The target is an SCP domain-containing protein from Phytophthora kernoviae, possibly just one domain of it, and the binder is a 120-residue nanobody.

Target sequence: MLTASAAQGHSNDMATNNIFGHTGSDGSSMSERITAAGYVWQFAAENVAAGQVSVEAVMVSWMNSPGHRDNILNPSATMFGTALAINPGSTYVRYWTQNFASGSTESCS

Starting nanobody: QVQLQESGGGLVQPGGSLRLSCAASGLTFSTYDASWYRQAPGKERELVATTSSDGGSTQYADSVKGRFTISRDNAKNTVSLQMNSLKPEDTAVYYCNLERLLPGASAAYWGQGTQVTVSS

In silico complex, binder last:
Amino acid sequence: MLTASAAQGHSNDMATNNIFGHTGSDGSSMSERITAAGYVWQFAAENVAAGQVSVEAVMVSWMNSPGHRDNILNPSATMFGTALAINPGSTYVRYWTQNFASGSTESCS
Amino acid sequence: QVQLQESGGGLVQPGGSLRLSCAASGLTFSTYDASWYRQAPGKERELVATTSSDGGSTQYADSVKGRFTISRDNAKNTVSLQMNSLKPEDTAVYYCNLERLLPGASAAYWGQGTQVTVSS
């Protein structure tokens, strides 16, 4: 829902603008993007990856990385979303974003 | 479970001082950048001060430079804000924020907030 929308927006940005990381092409942070998607949150987290050809491959990569795994296994997370964007002309072709949040409200409209 | 607890807020006269403290538990505090934000009624939350995870870099909003000092104690898992020469425009709820940015993995937390009121 809202985490999936924020994740899709960031994956699109990375693929379109050939950037990779947590800072959007507009200078936005993960926190700003999740807030802009309509969350009121006390915890937010983000995993990014590039190049993996399937969700299964990216999940294996994230679970084998302590920092990424900590986000996936965080018991504070009540909501999450995962997204992919593809640009054959970009450095890594496939750009993955996973967002997590917990807070007092979420709207799916 | 990660918890952030702010304390030290209250009512103070203009020109007075307060010291805010944020105690963190359930995480490796020394790997997080720590910040204080504030939100006055009807306004957006704004950055007040930030300190890097090792305490080596600090930044302040222009409106508080010279009056406020951020500090952290990684042994006690606390970040503090010393507020001197307080003005009515400093009235707000003050929030502790922790953020950790690792290659490809990021996480952030907010505290519950503590009220600061500067009024005669």

Residues are numbered sequentially along each chain, not by an antibody scheme. Every structure here is computed, as is every verdict on whether binding rises, falls or holds.

The nanobody engages mainly through CDR3, which lies along a target strand. Binder residues Gly104, Ser106, Ala108 and the framework's Trp110 pair backbone to backbone with target Val48, Glu46, Ala44 and Gln42, respectively. At one end, binder Leu101, Ala105 and Ser106 rest against His22 in a target loop. At the other, binder Tyr109 lies on target Phe43 and hydrogen-bonds to Asn74. Each mutant is built on the best design so far, the incumbent, and compared with it.

Is E99Q predicted to bring a gain, a loss or no change?

Result: Essentially no change, and the incumbent stays. Glu99 in CDR3 only grazes target Ser31, and glutamine finds no lasting contact. The negative charge seems to contribute little here.

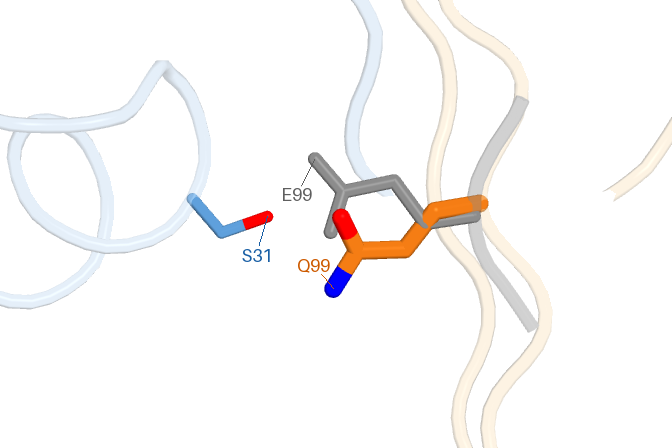
E99Q near target Ser31, with the old side chain gray, the new one orange and target residues blue. The close-ups each come from a single predicted structure, whose polar contacts are dashed; the discussion ignores those that don't recur across predictions.

Is E99D/G104D/S106G/Y109W neutral for predicted binding?

Result: No, it's detrimental. The mutant has no reliable modelled pose, so there are no new contacts to read. Putting flexible glycine at 106 could loosen the strand pairing, and tryptophan at 109 lacks the hydroxyl suited to target Asn74, but no single change can be blamed.

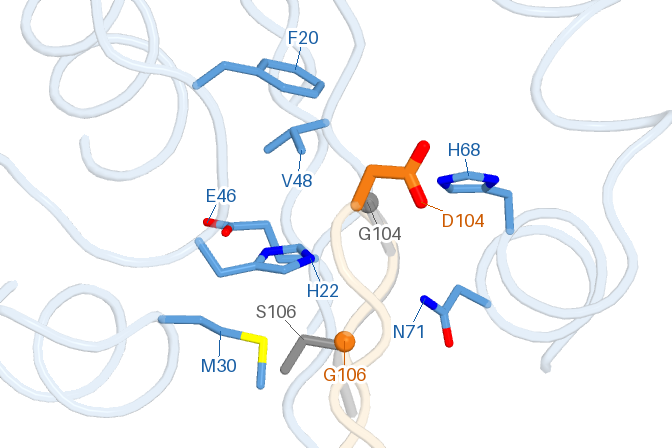
G104D and S106G with target Phe20, His22, Glu46 and Val48.

How does E99D/R100F/L101I/G104A stack up against the incumbent on predicted binding?

Result: Behind it. Binder Glu99 and Arg100 were marginal at the interface, while Leu101 leaned on target His22 and Gly104 made backbone bonds to His22, His68 and Val48. The mutant cannot be placed with confidence, and the cause remains open.

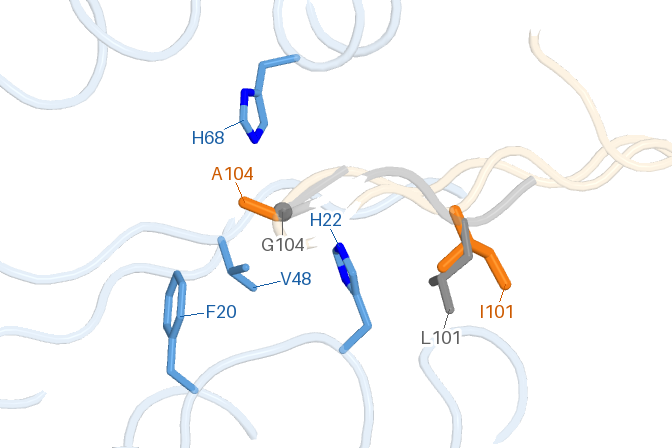
G104A and L101I with target Phe20, His22, Val48 and His68.

Would A107R be a step backward for predicted binding?

Result: No, a step forward, and it becomes the incumbent. Ala107 only brushed its target neighbours. Arginine packs against Phe43 on the strand and hydrogen-bonds to Asn71 on a helix, suggesting that a long side chain with a polar tip suits this spot.

Elsewhere, binder Tyr37 gains packing and a hydrogen bond with target Glu32, and binder Asn97 bonds to target Ser31. Binder Tyr109 lets go of target Asn74.

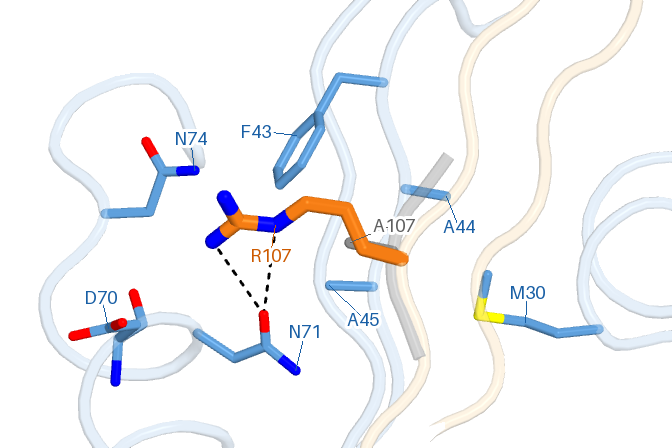
A107R with target Phe43, Ala44, Ala45 and Asn71.

Is predicted binding impaired by A108E?

Result: Yes, impaired. Glutamate keeps alanine's packing on target Trp41 and backbone bond to Ala44, and adds a hydrogen bond to Ser31. Binder Tyr109 also regains target Asn74. However, the new contacts of binder Tyr37 and Asn97 disappear, which may outweigh the gains.

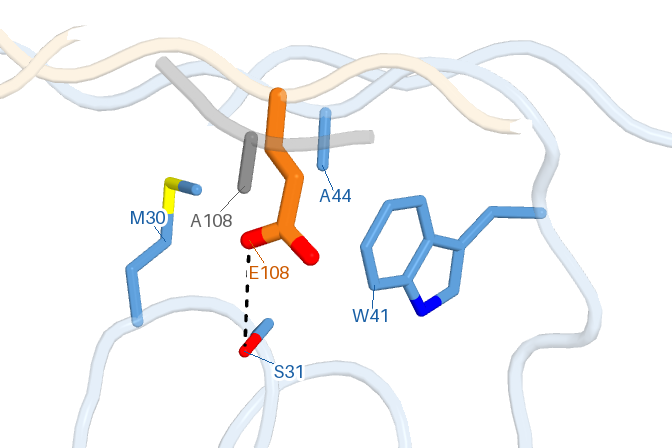
A108E with target Ser31, Trp41 and Ala44.

Should the S106R mutant be expected to bind worse than the incumbent?

Result: Yes, it is predicted to be worse. Like serine, arginine touches target His22 and Met30 and makes backbone bonds to Glu46 and Asn71. The extra length and charge find no new partner, and binder Tyr37 and Asn97 again lose their contacts.

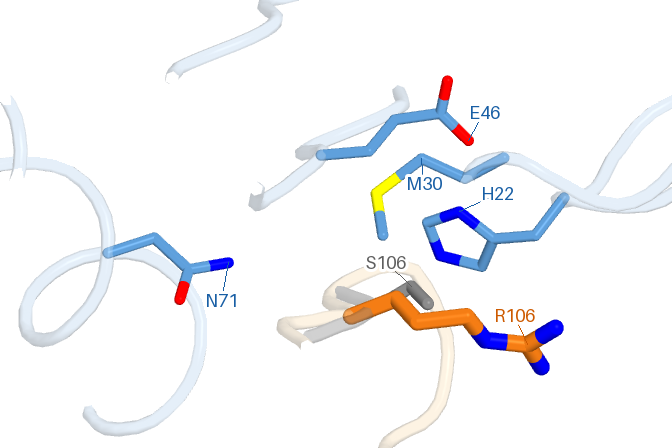
S106R with target His22, Met30, Glu46 and Asn71.

Gain, loss or no change in predicted binding from S106T?

Result: Loss. Threonine preserves serine's contacts and adds packing on target Glu46. Farther away, hydrogen bonds vanish between binder Tyr37, Asn97 and Glu99 and target Glu32, Ser31 and Met30, respectively. A snugger local fit may come at a price elsewhere.

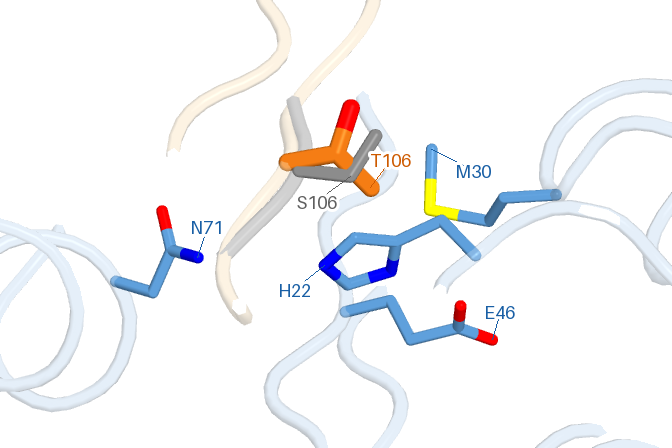
S106T with target His22, Met30, Glu46 and Asn71.

Is A105N a neutral change as far as computed binding goes?

Result: No, it's harmful. Asparagine sits against target Gly67 and His68 and keeps the backbone bond to His22, just as alanine did. Its amide gains no hydrogen bond, and neighbouring binder Ser106 loses its backbone bond to target Asn71, a possible reason for the decline.

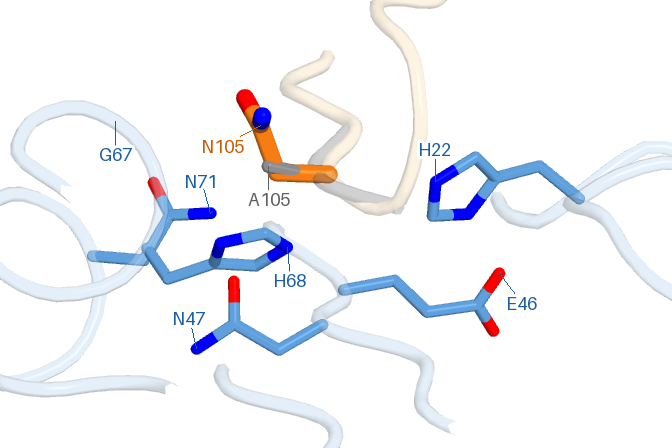
A105N with target His22, Gly67, His68 and Asn71.

Where does P103L/G104L/S106Y/R107A stand against the incumbent on predicted binding?

Result: Behind it, despite several new contacts. Binder Leu104 reaches target Phe20 and Val48 with a side chain that glycine lacked, Leu103 makes a backbone bond to His68, and Tyr106 retains serine's contacts. Binder Arg100 forms a salt bridge with target Asp70, and Tyr109 recovers its bond to Asn74.

Against that, reverting to Ala107 surrenders the hold on target Phe43 and Asn71, and binder Tyr37 and Asn97 disengage. The reversion is a plausible culprit, though it is not isolated here.

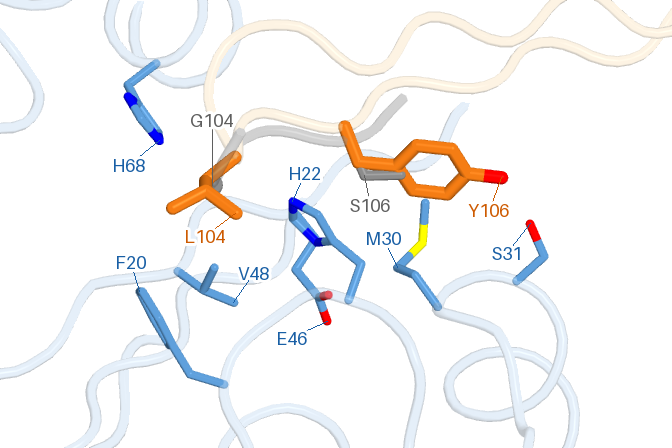
G104L and S106Y with target Phe20, His22, Met30 and Val48.

Would Y109L set this binder back?

Result: Yes, predicted binding worsens. In the incumbent, Tyr109 rests on target Phe43. Leucine is hydrophobic but has no flat ring, and the mutant yields no dependable pose. Aromatic packing may matter here.

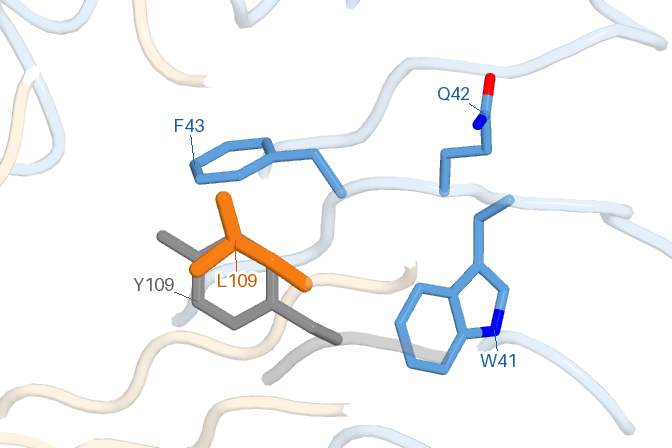
Y109L with target Trp41, Gln42 and Phe43.

Does G104Y/A105N/S106T/A108E impair predicted binding?

Result: Not at all; it's enhanced, and this is the new incumbent. Binder Tyr104 keeps glycine's backbone bonds while laying its ring against target Phe20, Gly21 and Val48. Thr106 adds packing on target Glu46, and Asn105 and Glu108 keep their predecessors' contacts. Binder Arg107 gains a bond to the backbone of target Gly67 and Tyr109 regains Asn74, although binder Tyr37 and Asn97 lose their contacts.

A105N, S106T and A108E each hurt on their own, so Tyr104 covering a hydrophobic patch is a tempting explanation. It is never tested alone, however, and the changes may work only together.

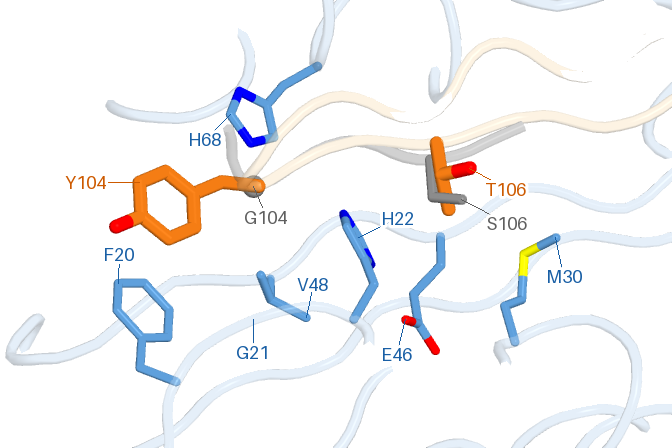
G104Y and S106T with target Phe20, Gly21, Glu46 and Val48.

Is the Y109F mutant expected to bind worse than the incumbent?

Result: Yes, the prediction is weaker binding. Phenylalanine still lies on target Phe43, but without the hydroxyl it cannot hydrogen-bond to Asn74. This small deletion suggests that the bond is worth having in this design.

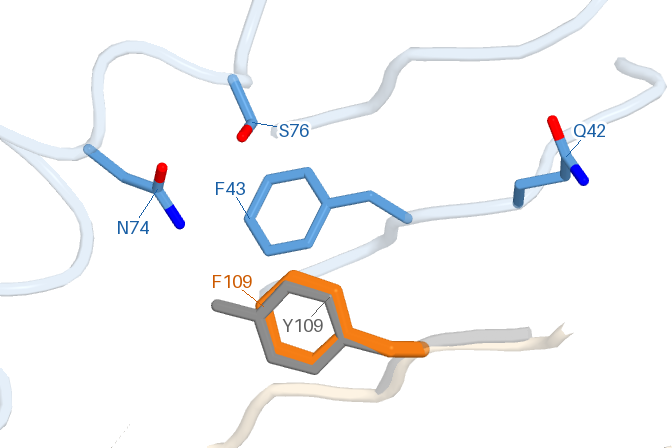
Y109F with target Phe43, Asn74 and Ser76.

Does L101D mean a predicted gain, a loss or no change?

Result: No real change, so Leu101 stays. Leucine packs against target His22, whereas the shorter, charged aspartate hardly reaches it. That side-chain contact appears dispensable.

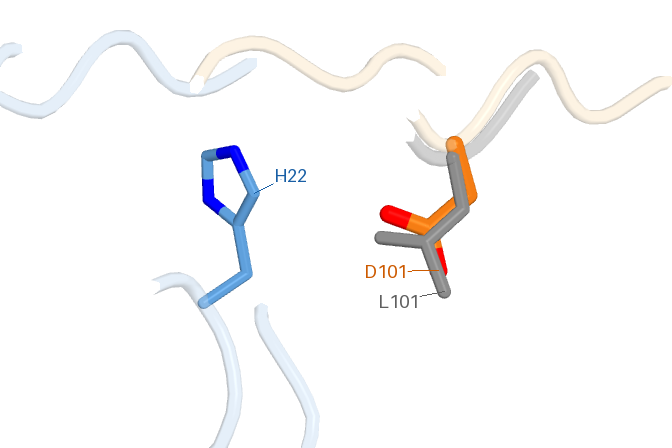
L101D beside target His22.

Is T106Y neutral for predicted binding?

Result: No, it's severely detrimental. Thr106 nestles among target His22, Met30 and Glu46, and with tyrosine no trustworthy pose emerges. Crowding is possible, but tyrosine was accommodated in the earlier P103L/G104L/S106Y/R107A model, so any clash probably depends on the surrounding loop.

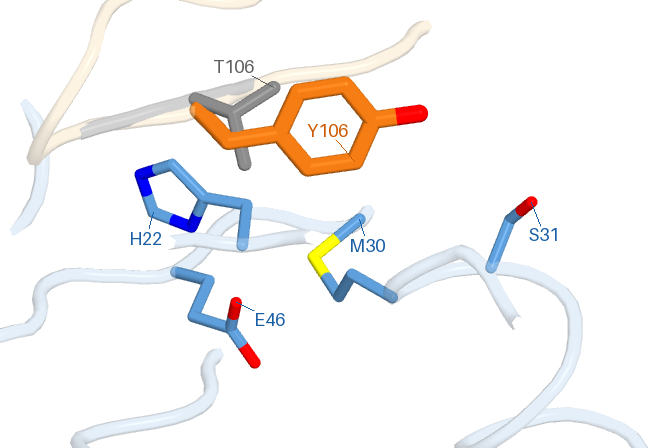
T106Y with target His22, Met30, Ser31 and Glu46.

How does E108W compare with the incumbent on predicted binding?

Result: Far behind it. Glu108 lies against target Trp41 while its backbone pairs with Ala44, and the mutant has no convincing placement. A rigid indole may be too bulky for a site that has held alanine and glutamate.

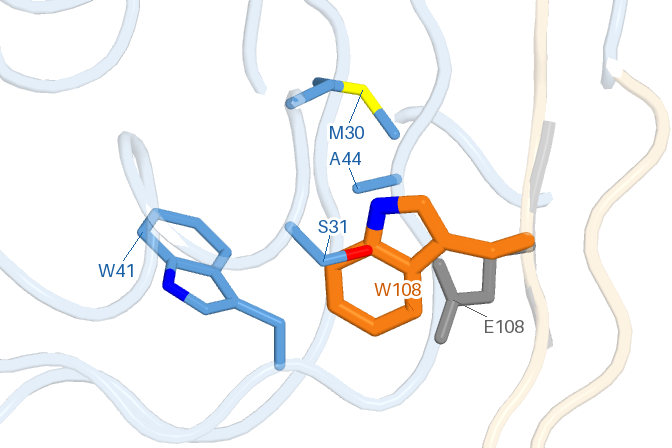
E108W with target Met30, Ser31, Trp41 and Ala44.

Would L102V/Y104F/R107Q/Y109R be a step backward?

Result: Yes, predicted binding worsens sharply, with no settled pose. The changes remove the arginine that bonds to target Gly67 and Asn71 and the tyrosine that meets Phe43 and Asn74. They also alter binder positions 102 and 104, whose backbones bond to target His22. Earlier mutants make 107 and 109 the suspects, without settling the matter.

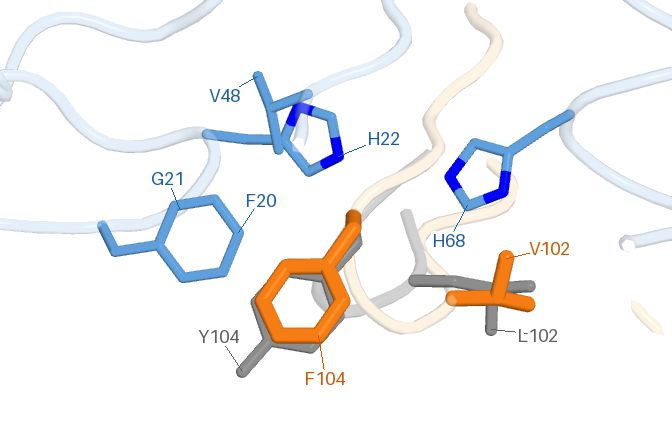
Y104F and L102V with target Phe20, Gly21, His22 and Val48.

Is computed binding impaired by E108D?

Result: Yes, severely. Aspartate keeps glutamate's charge but is one methylene shorter, and the complex can no longer be modelled with confidence. Length alone is not the explanation, since alanine served here earlier. Perhaps a carboxylate so near the backbone sits badly by target Trp41 or disturbs the pairing with Ala44, as aspartate is a poor strand former.

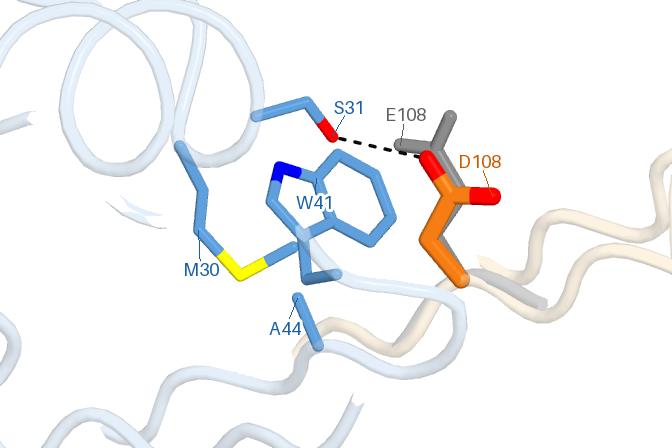
E108D with target Met30, Ser31, Trp41 and Ala44.

Should we expect Y104A/T106M/R107F/E108Y to bind worse than the incumbent?

Result: Yes, far worse by prediction. The mutant gives up the ring on target Phe20 and the polar tip that reaches Gly67 and Asn71, while adding bulk at binder positions 106 and 108. With no credible pose, the damage cannot be divided among the changes.

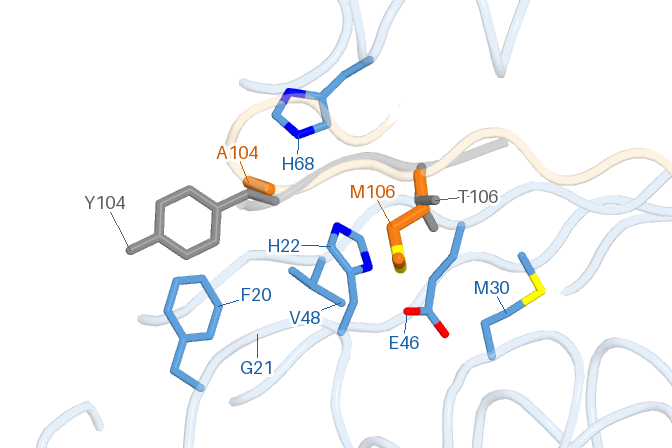
Y104A and T106M with target Phe20, His22, Met30 and Val48.

Gain, loss or no change in predicted binding from L102R?

Result: Gain, and the change is kept. Arginine makes the same backbone bond to target His22 as leucine did, with no side-chain contact of its own. The new interaction is elsewhere in CDR3, where Arg107 forms a salt bridge with target Asp70. The benefit may be indirect, through loop shape or overall charge, but the contacts do not show how.

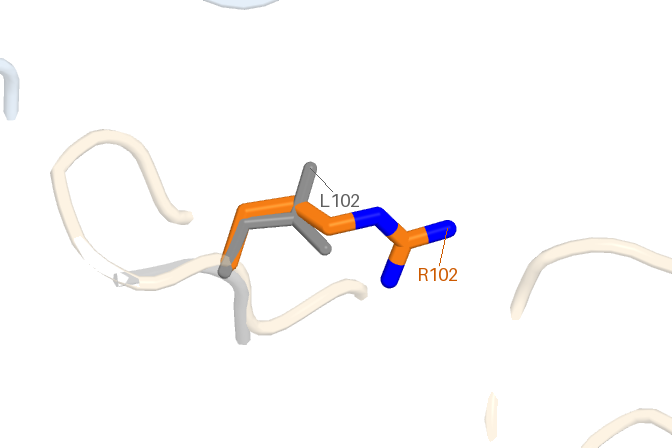
Close-up of L102R, with no target residue near enough to be drawn.

That mutant is the best design overall. It carries L102R/G104Y/A105N/S106T/A107R/A108E, has a confidently modelled interface and is predicted to bind far better than the starting nanobody.

Final nanobody: QVQLQESGGGLVQPGGSLRLSCAASGLTFSTYDASWYRQAPGKERELVATTSSDGGSTQYADSVKGRFTISRDNAKNTVSLQMNSLKPEDTAVYYCNLERLRPYNTREYWGQGTQVTVSS

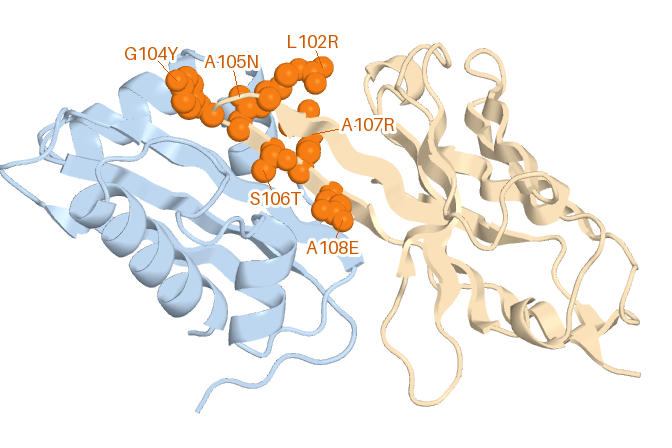
The final complex, with the target pale blue, the binder pale orange and side chains that differ from the start as orange spheres.

So what does this target want? The predictions favor a binder that pairs its backbone, at positions 104, 106, 108 and 110, with the target strand from Val48 to Gln42. The best-supported side chains are arginine at 107, reaching target Gly67, Asp70 and Asn71, and tyrosine at 109, offering a ring to Phe43 and a hydroxyl to Asn74. Tyrosine at 104 covers target Phe20, Gly21 and Val48, though its benefit is seen only alongside Asn105, Thr106 and Glu108. Arginine is favored over leucine at 102, while positions 99 and 101 tolerate the single changes tried.

The predictions also favor keeping 106 small, as serine or threonine, and keeping 108 as alanine or, in the final combination, glutamate. They argue against arginine or tyrosine at 106, tryptophan or aspartate at 108, and replacing Tyr109. Changes along this loop are best judged in context, since several that lose alone belong to the best design.